Biochemist: The target is large ribosomal subunit protein bL25 from Cardiobacteriaceae.

Target sequence: MAEQKYRYTLHAVVREEQGKGASRRLRRQGLVPAIIYGGNTEPQAIAIKQDELKKNAKNHSFFSQIINLKIDGQEDQEILVRDVQHHIYKPLFQHFDFQRIVRGQEITATVLLEFVGEERAPGIKTDGGIVSRHMTTVEVICRPSLLPEYIAVDLSEANIGDIITLADLKLPEGVRLVGDMEDEEFAATVVVQISYPQREEQMEDTDTAAADEEGDKEEDADKQE

Starting binder sequence: GVAEKLLKAFFEIFRLIKKDAKKYVKTAIKKLKKFYKLYGKYLSKKDKKYVKKFLDTLKRIKQLKHLNKNDAKIYLNFLFVIFFEFDDSN

The two are predicted to dock like this:
Amino acid sequence: MAEQKYRYTLHAVVREEQGKGASRRLRRQGLVPAIIYGGNTEPQAIAIKQDELKKNAKNHSFFSQIINLKIDGQEDQEILVRDVQHHIYKPLFQHFDFQRIVRGQEITATVLLEFVGEERAPGIKTDGGIVSRHMTTVEVICRPSLLPEYIAVDLSEANIGDIITLADLKLPEGVRLVGDMEDEEFAATVVVQISYPQREEQMEDTDTAAADEEGDKEEDADKQE
Amino acid sequence: GVAEKLLKAFFEIFRLIKKDAKKYVKTAIKKLKKFYKLYGKYLSKKDKKYVKKFLDTLKRIKQLKHLNKNDAKIYLNFLFVIFFEFDDSN
Repeated sequence: MAEQKYRYTLHAVVREEQGKGASRRLRRQGLVPAIIYGGNTEPQAIAIKQDELKKNAKNHSFFSQIINLKIDGQEDQEILVRDVQHHIYKPLFQHFDFQRIVRGQEITATVLLEFVGEERAPGIKTDGGIVSRHMTTVEVICRPSLLPEYIAVDLSEANIGDIITLADLKLPEGVRLVGDMEDEEFAATVVVQISYPQREEQMEDTDTAAADEEGDKEEDADKQE
Repeated sequence: GVAEKLLKAFFEIFRLIKKDAKKYVKTAIKKLKKFYKLYGKYLSKKDKKYVKKFLDTLKRIKQLKHLNKNDAKIYLNFLFVIFFEFDDSN
């Protein structure tokens, strides 16, 4: 069997000392304190290299996907990121909370939506419609082995006025949404819609639109014209 | 220098979004665009890319009708990744 079934792997050391003084010393050594909890096991304090966390975090799904955690002298564990604390004024991670995954037990996880096929959509390419994304993630319930990296939302046949709802999502087998899909209001929650281009809106929208046009220029000029 | 001023601006905006993303996202966009208007000509092309990435992420937050707790955490982490990539490149 393939040993590397995991997209993300972290290496950790067990922490012997805890408290703010011990945590400060760890961070000076380039380590980030973390805690692992859940799975009917006592919480465990660990530390992970700042550079390893940064490298993995460059992929957006790191914060929503199963991570293989390796600790010397222990069996590998499967974990999910549950909370991240950021340094107050430096680009450094301060602390991580991880939750253990228990085999045979369903998990709740946040999964990214990937909107595909926009370049072929008649409502966008031909008719000039605008993609209005109402959601970029969904919460799902599934067995850990079935957790997708993303759920695709296909826009390739979308027309102006089309609305894609939670009910329209194509979920992998064994994956269901958190929430009551029998509730028509919930199932009709908009994920994305194709709308007409708009020029005039409320004062806030007009203010934002002018600033957006300046920000959309990729030339070295900061202003239009 | 200007890179240090940009780092500070990113961090100030990050703190606003952390406090309440939907409440402050329009203010955050305004602050970043104002910074860019004042100092953009002094930024390298690479640093301008980080400004655009940060701004695009803020715009995605603004476009959401609702921002649930999980979306807020994910976008906050996306902003932070841009932040530390910028710092690492300087």

Structural biologist: All the structures and effects here are predictions from models, and none has been checked by experiment.

Biochemist: What does N77R+F84Y do to the starting binder?

Structural biologist: It is predicted to bind much more weakly. Both positions lie in the binder's fourth helix. N77 hydrogen-bonds to target H86 and rests against target F63, while F84 sits among target K54, A57, K58, P91 and F93. The variant cannot be placed reliably on the target, so its new contacts are unknown, and this step alone cannot separate the two substitutions.

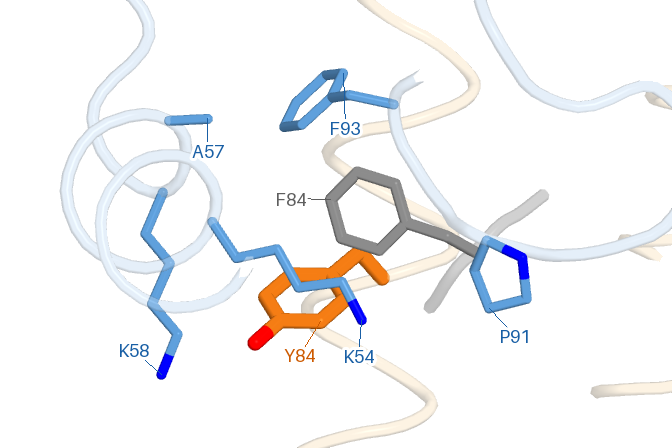
F84Y near target K54, A57, K58, P91 and F93, with the old side chain gray, the new one orange and target residues blue. Here and below, any dashes link polar atoms that lie close in one sampled model; the description keeps to bonds found in a majority of the models.

Biochemist: And N77R alone?

Structural biologist: Predicted binding is weaker than the start's, again without a dependable structure. Arginine may be too long for the space where asparagine meets target F63 and H86. The loss is smaller than with the pair, suggesting that F84Y adds harm of its own.

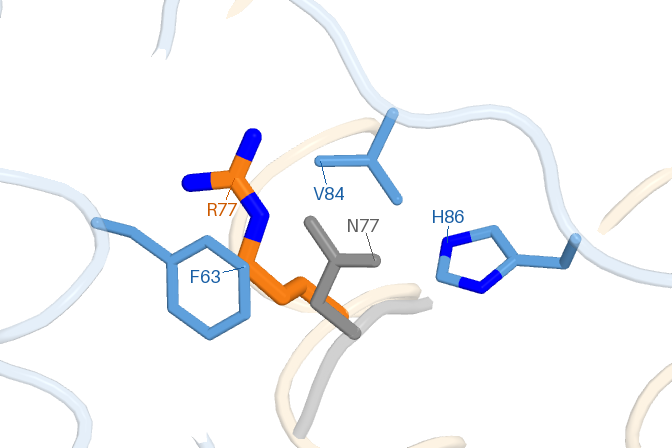
N77R beside target F63, V84 and H86.

Biochemist: What about K33R+N77R?

Structural biologist: This too is predicted to bind more weakly, so the start remains the running best. Binder K33, in the second helix, has no consistent target contact, and the variant's placement is uncertain. N77R is the likely cause, since it gives a similar loss alone.

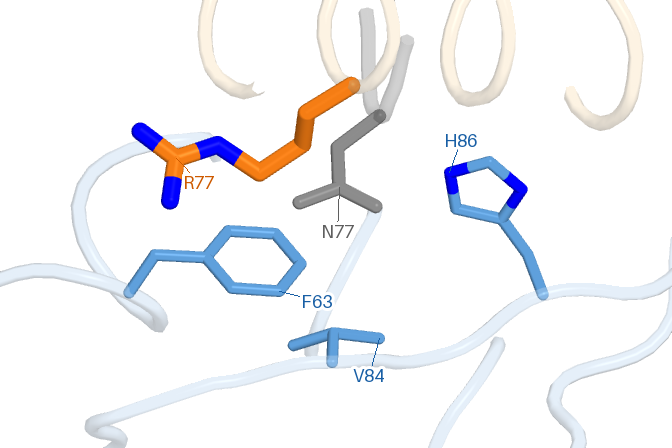
N77R with target F63, V84 and H86.

Biochemist: How does L76A fare?

Structural biologist: It is predicted to bind more tightly and becomes the running best. Leucine, in the fourth helix, leans on target H86, which alanine hardly reaches. The binder shifts, bringing its N77 against target V84 and its V81 against target F63. Removing bulk may let the neighboring side chains settle closer.

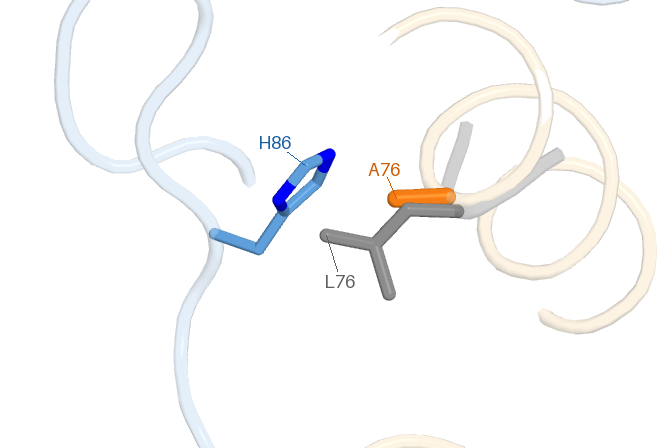
L76A next to target H86.

Biochemist: With A76 in place, what does D71T+F84I do?

Structural biologist: Modelled binding tightens, and both are kept. Binder T71 preserves the aspartate's hydrogen bond to target T137 and adds packing against it, plausibly through its methyl group. Binder I84 meets target K54, P91 and F93 as phenylalanine does, so that patch seems not to require a ring. The binder also moves, bringing its K65 against target H134. Neither substitution can be credited separately.

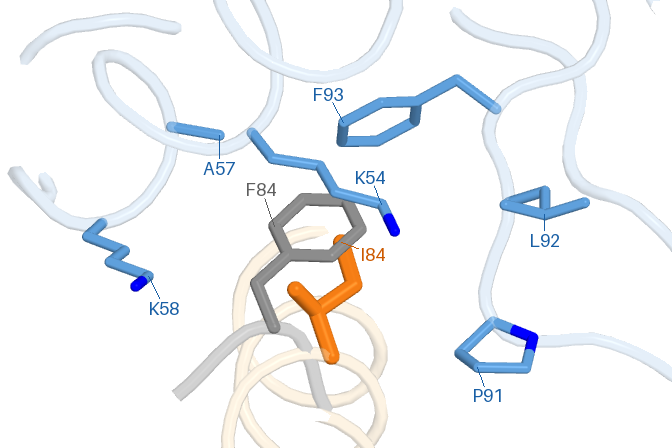
F84I among target K54, A57, K58, P91, L92 and F93.

Biochemist: What happens with H66Y+Y75R?

Structural biologist: The pair is predicted to bind much more weakly and is dropped. Binder H66, in the loop before the fourth helix, lies against target M135 and T189, whereas tyrosine only grazes target H134 as the binder shifts. At binder position 75, tyrosine and arginine both hydrogen-bond to target T136. Lost loop packing is a plausible cause, though trading an aromatic ring for a charge at 75 may also matter.

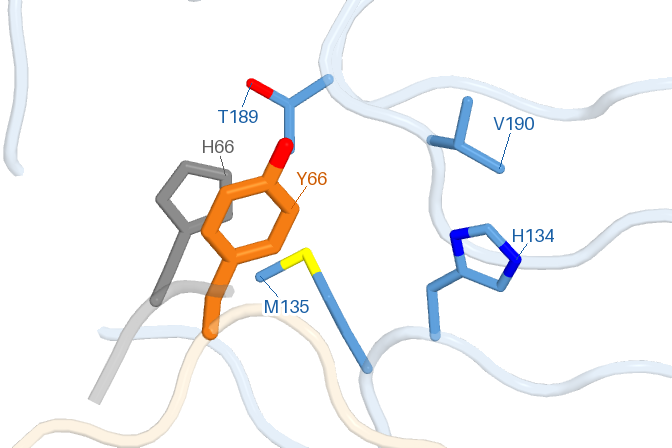
H66Y near target H134, M135, T189 and V190.

Biochemist: And K59Y+Q63T, in the third helix?

Structural biologist: Predicted binding is about the same, so the running best stands. Neither lysine nor tyrosine at binder position 59 holds a steady contact. Binder Q63 brushes target R133 and H134, and threonine brushes only the former. The binder moves, but these side chains have little contact to lose.

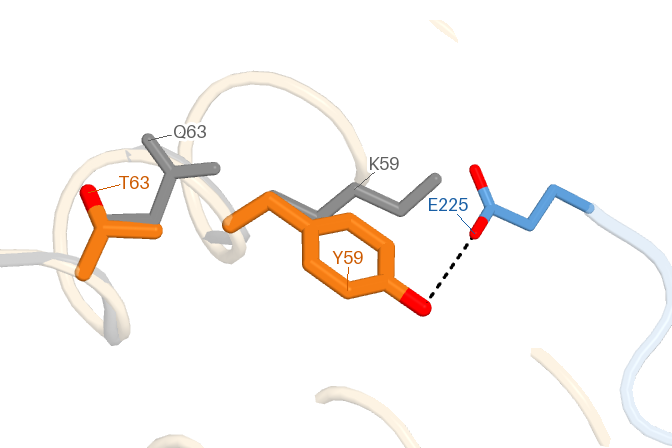
K59Y+Q63T with target E225, the old binder superimposed on the new pose.

Biochemist: What comes of I74L+D88E?

Structural biologist: This variant is predicted to bind more tightly and takes over as the running best. Binder I74 touches target T110, while leucine, branching farther from the backbone, also reaches target F63. Binder E88 retains the aspartate's salt bridge to target K58, and binder R60 gains packing against target T136. The added hydrophobic contact could explain the gain, but the longer acid may contribute too.

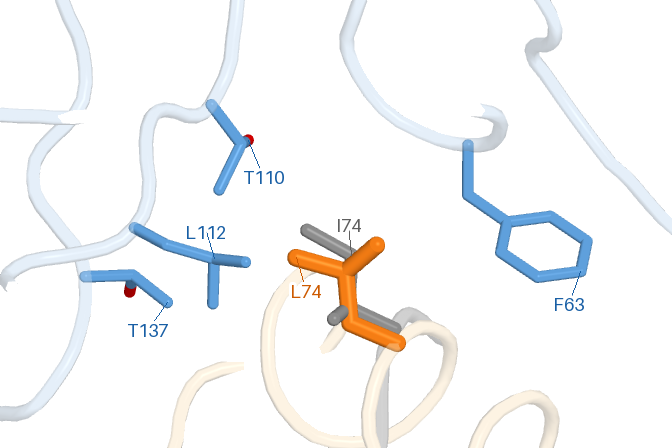
I74L among target F63, T110, L112 and T137.

Biochemist: How about R60E+H66N?

Structural biologist: Expected affinity is essentially level, and neither is kept. Binder E60 still lies against target T136 and removes a positive charge near target R133. Binder N66 merely skims target H134, losing histidine's backbone hydrogen bond to it and the packing against target H134 and M135. Relief of repulsion might offset those losses, or the loop contacts may matter little, which cautions against blaming H66Y alone earlier.

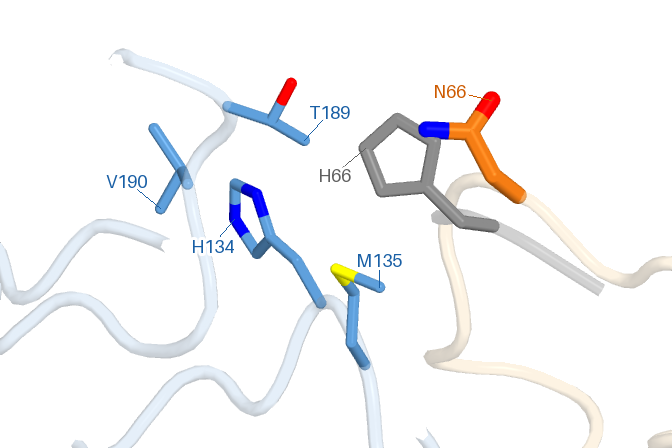
H66N near target H134, M135, T189 and V190.

Biochemist: What does Y36I+K37Y do in the second helix?

Structural biologist: It is predicted to bind about as tightly as the running best, which stays. Binder Y36 and K37 touch target A211 and E218 respectively, and their replacements have no steady partner. As the binder shifts, its K59 loses a salt bridge to target D212 and its F83 leaves target P91. These contacts, mostly with the target's acidic tail, appear dispensable.

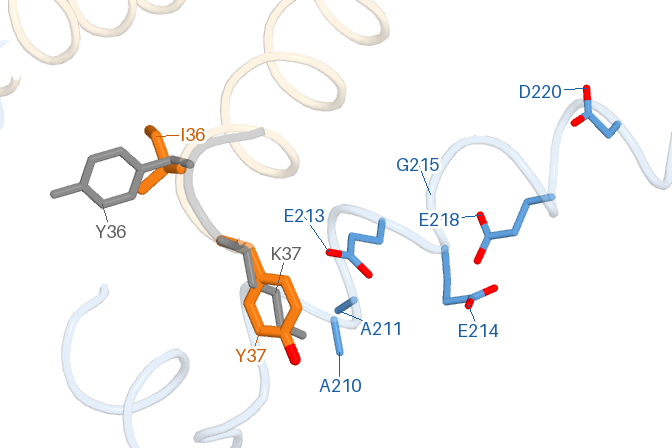
Y36I+K37Y alongside target A210, A211, E213, E214, G215, E218 and D220.

Biochemist: And Y36T+I84W?

Structural biologist: Much weaker binding is predicted, so both are set aside. Binder T36 loses the contact with target A211. Tryptophan at binder position 84 keeps target K54 and P91 but exchanges F93 for K58. The binder shifts, and although its N70 gains packing on target T110, its F11 leaves target P91, its R15 loses a hydrogen bond to the backbone of target I88, and its K59 parts from target D212. Since the previous step tolerates losing Y36, an oversized tryptophan is the likelier cause.

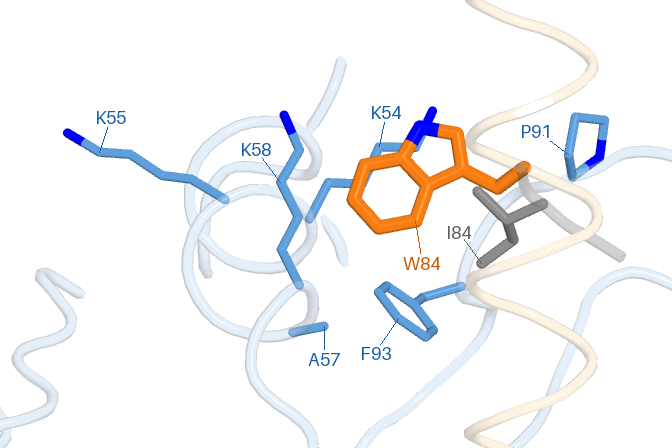
I84W among target K54, K55, A57, K58, P91 and F93.

Biochemist: What is the effect of K48H?

Structural biologist: Computed binding hardly changes, and the substitution is not retained. Neither side chain at this third-helix position engages the target steadily. The binder's placement changes, separating its F11 from target K90 and P91 and its K59 from target D212, at no evident cost.

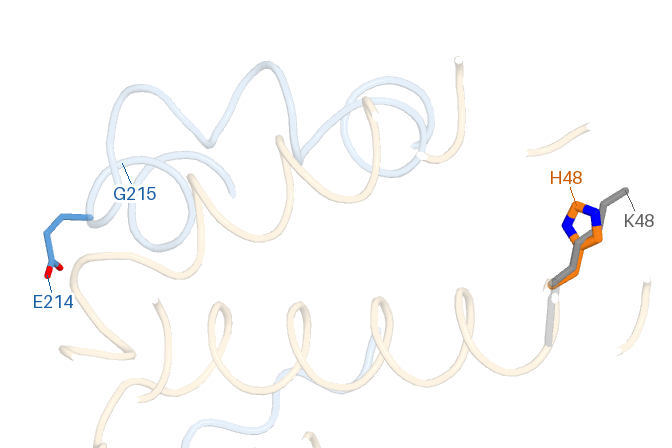
K48H with target E214 and G215.

Biochemist: What about K48S+Q63E?

Structural biologist: The pair is predicted to bind about equally well, leaving the running best in place. Binder position 48 still has no steady partner. At binder position 63, a faint contact with target R133 gives way to an acid near target E204. Neither that pairing of like charges nor the shift that takes binder K59 off target D212 and binder F83 off target P91 seems to count for much.

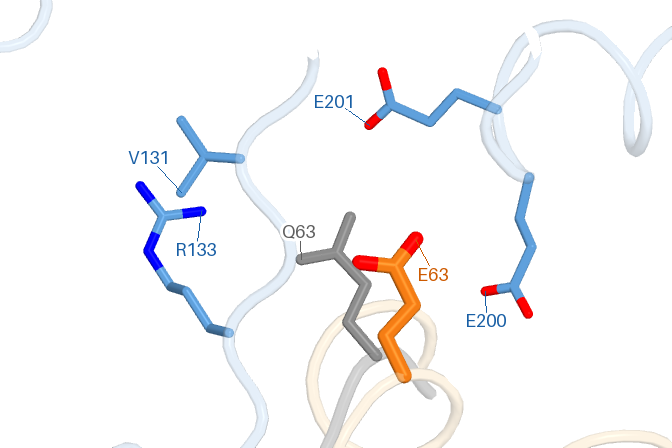
Q63E near target V131, R133, E200 and E201.

Biochemist: And K34E+K59L?

Structural biologist: There is no real change in predicted affinity, and neither carries forward. Binder position 34, in the second helix, lacks a stable contact with either charge. Leucine at 59 removes the salt bridge to target D212, and the binder moves. That bridge probably contributes little, as is common for charge pairs exposed to water.

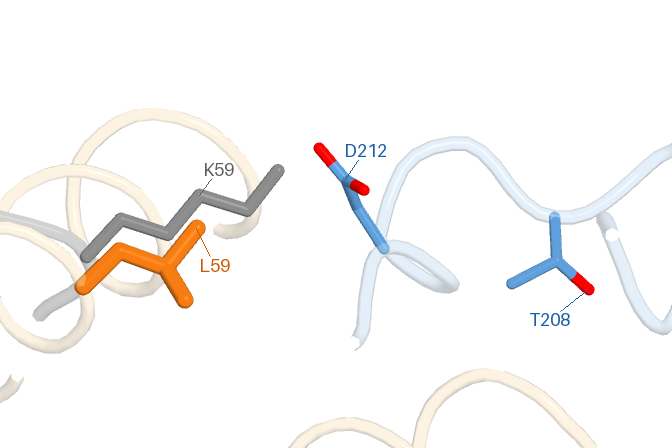
K59L beside target T208 and D212.

Biochemist: How does L74P turn out?

Structural biologist: It is predicted to bind far more weakly, so leucine stays. Binder L74 nestles against target F63 and T110, while the proline variant has no reliable placement. Proline lacks both leucine's reach and the backbone amide hydrogen that a helix uses, so it probably removes packing and distorts the fourth helix.

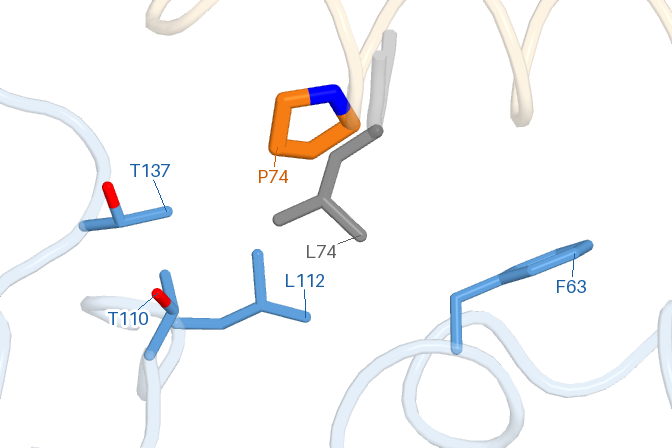
L74P among target F63, T110, L112 and T137.

Biochemist: What does K37R do?

Structural biologist: Modelled binding is much the same, and the running best holds. Lysine touches target E218, whereas arginine touches target G215, and the accompanying shift breaks the bridge from binder K59 to target D212. One tail contact seems about as good as another.

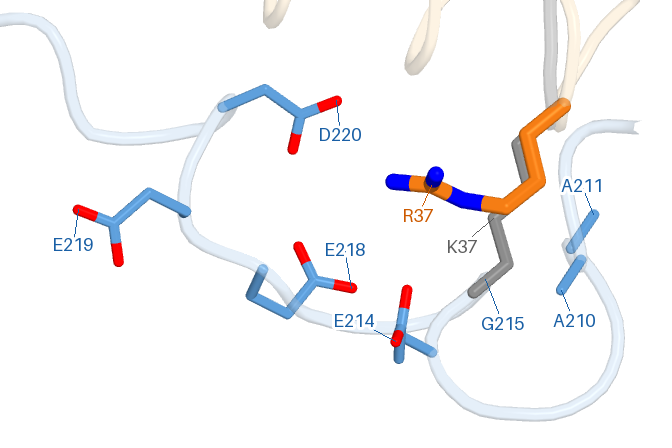
K37R alongside target A210, A211, E214, G215, E218, E219 and D220.

Biochemist: And F83L?

Structural biologist: This one is predicted to bind more tightly and joins the running best. Phenylalanine, in the fourth helix, rests on target P91, which leucine only just reaches. The contacts do not explain the gain. Leucine generally favors helices more than phenylalanine does, but that is only a possible reason.

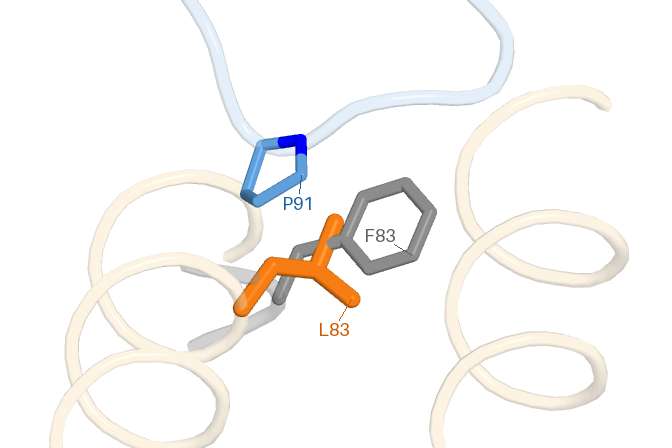
F83L next to target P91.

Biochemist: What happens with F11D+V81E?

Structural biologist: The variant is predicted to bind much more weakly and is discarded. Binder F11, in the first helix, covers target I88, Y89, K90 and P91, while aspartate makes only a glancing contact with I88. Binder V81 fits against target A57, K58 and F63; glutamate keeps the first two but trades F63 for packing and a hydrogen bond with target H60.

The interface rearranges too. Binder F78, I82 and L83 gain packing against target F63, H60 and P91 respectively, but binder R60 leaves target T136, binder L74 leaves target T110, and binder H66 loses its backbone hydrogen bond to target H134. Both substitutions put charge where nonpolar side chains pack, so either could be costly.

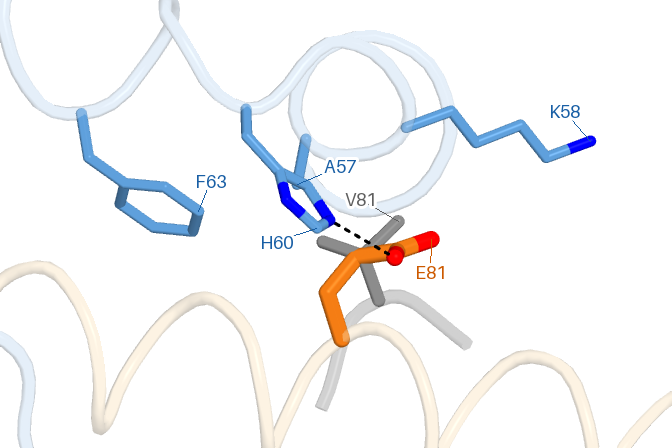
V81E among target A57, K58, H60 and F63.

Biochemist: Which design is best overall?

Structural biologist: The one carrying D71T+I74L+L76A+F83L+F84I+D88E. It is predicted to bind much more tightly than the start, and its interface is modelled with confidence.

Final sequence: GVAEKLLKAFFEIFRLIKKDAKKYVKTAIKKLKKFYKLYGKYLSKKDKKYVKKFLDTLKRIKQLKHLNKNTAKLYANFLFVILIEFDESN

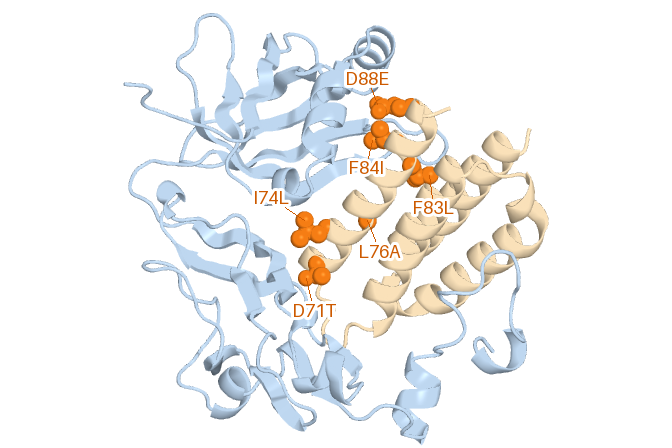
The whole final complex, with the target pale blue, the binder pale orange and side chains that differ from the start as orange spheres.

Biochemist: So what does this target want from a binder?

Structural biologist: The predictions favor an unbroken fourth helix with a hydrophobic face. Its L74 meets target F63 and T110, its F78 meets target H60 and L112, and its V81 meets target A57, K58 and F63, while its F80 and I84 share target P91 and F93. Moderate size seems to suit this helix: leucine at 74 and 83, isoleucine at 84, and a small alanine at 76. From the first helix, the ring of binder F11 covers the target loop from I88 to P91.

Polar contacts accompany that face. The compact binder N77 hydrogen-bonds to target H86, binder T71 to target T137 and binder Y75 to target T136, and an acid at binder position 88 pairs with target K58. The binder's loop from 64 to 66 lies along target H134 to T136.

The predictions argue most directly against arginine at binder position 77 and proline at 74. On evidence from paired substitutions, they also disfavor tyrosine or tryptophan at 84, acids at 11 and 81 together, and H66Y+Y75R. Contacts with the target's acidic tail come and go with little effect on predicted binding.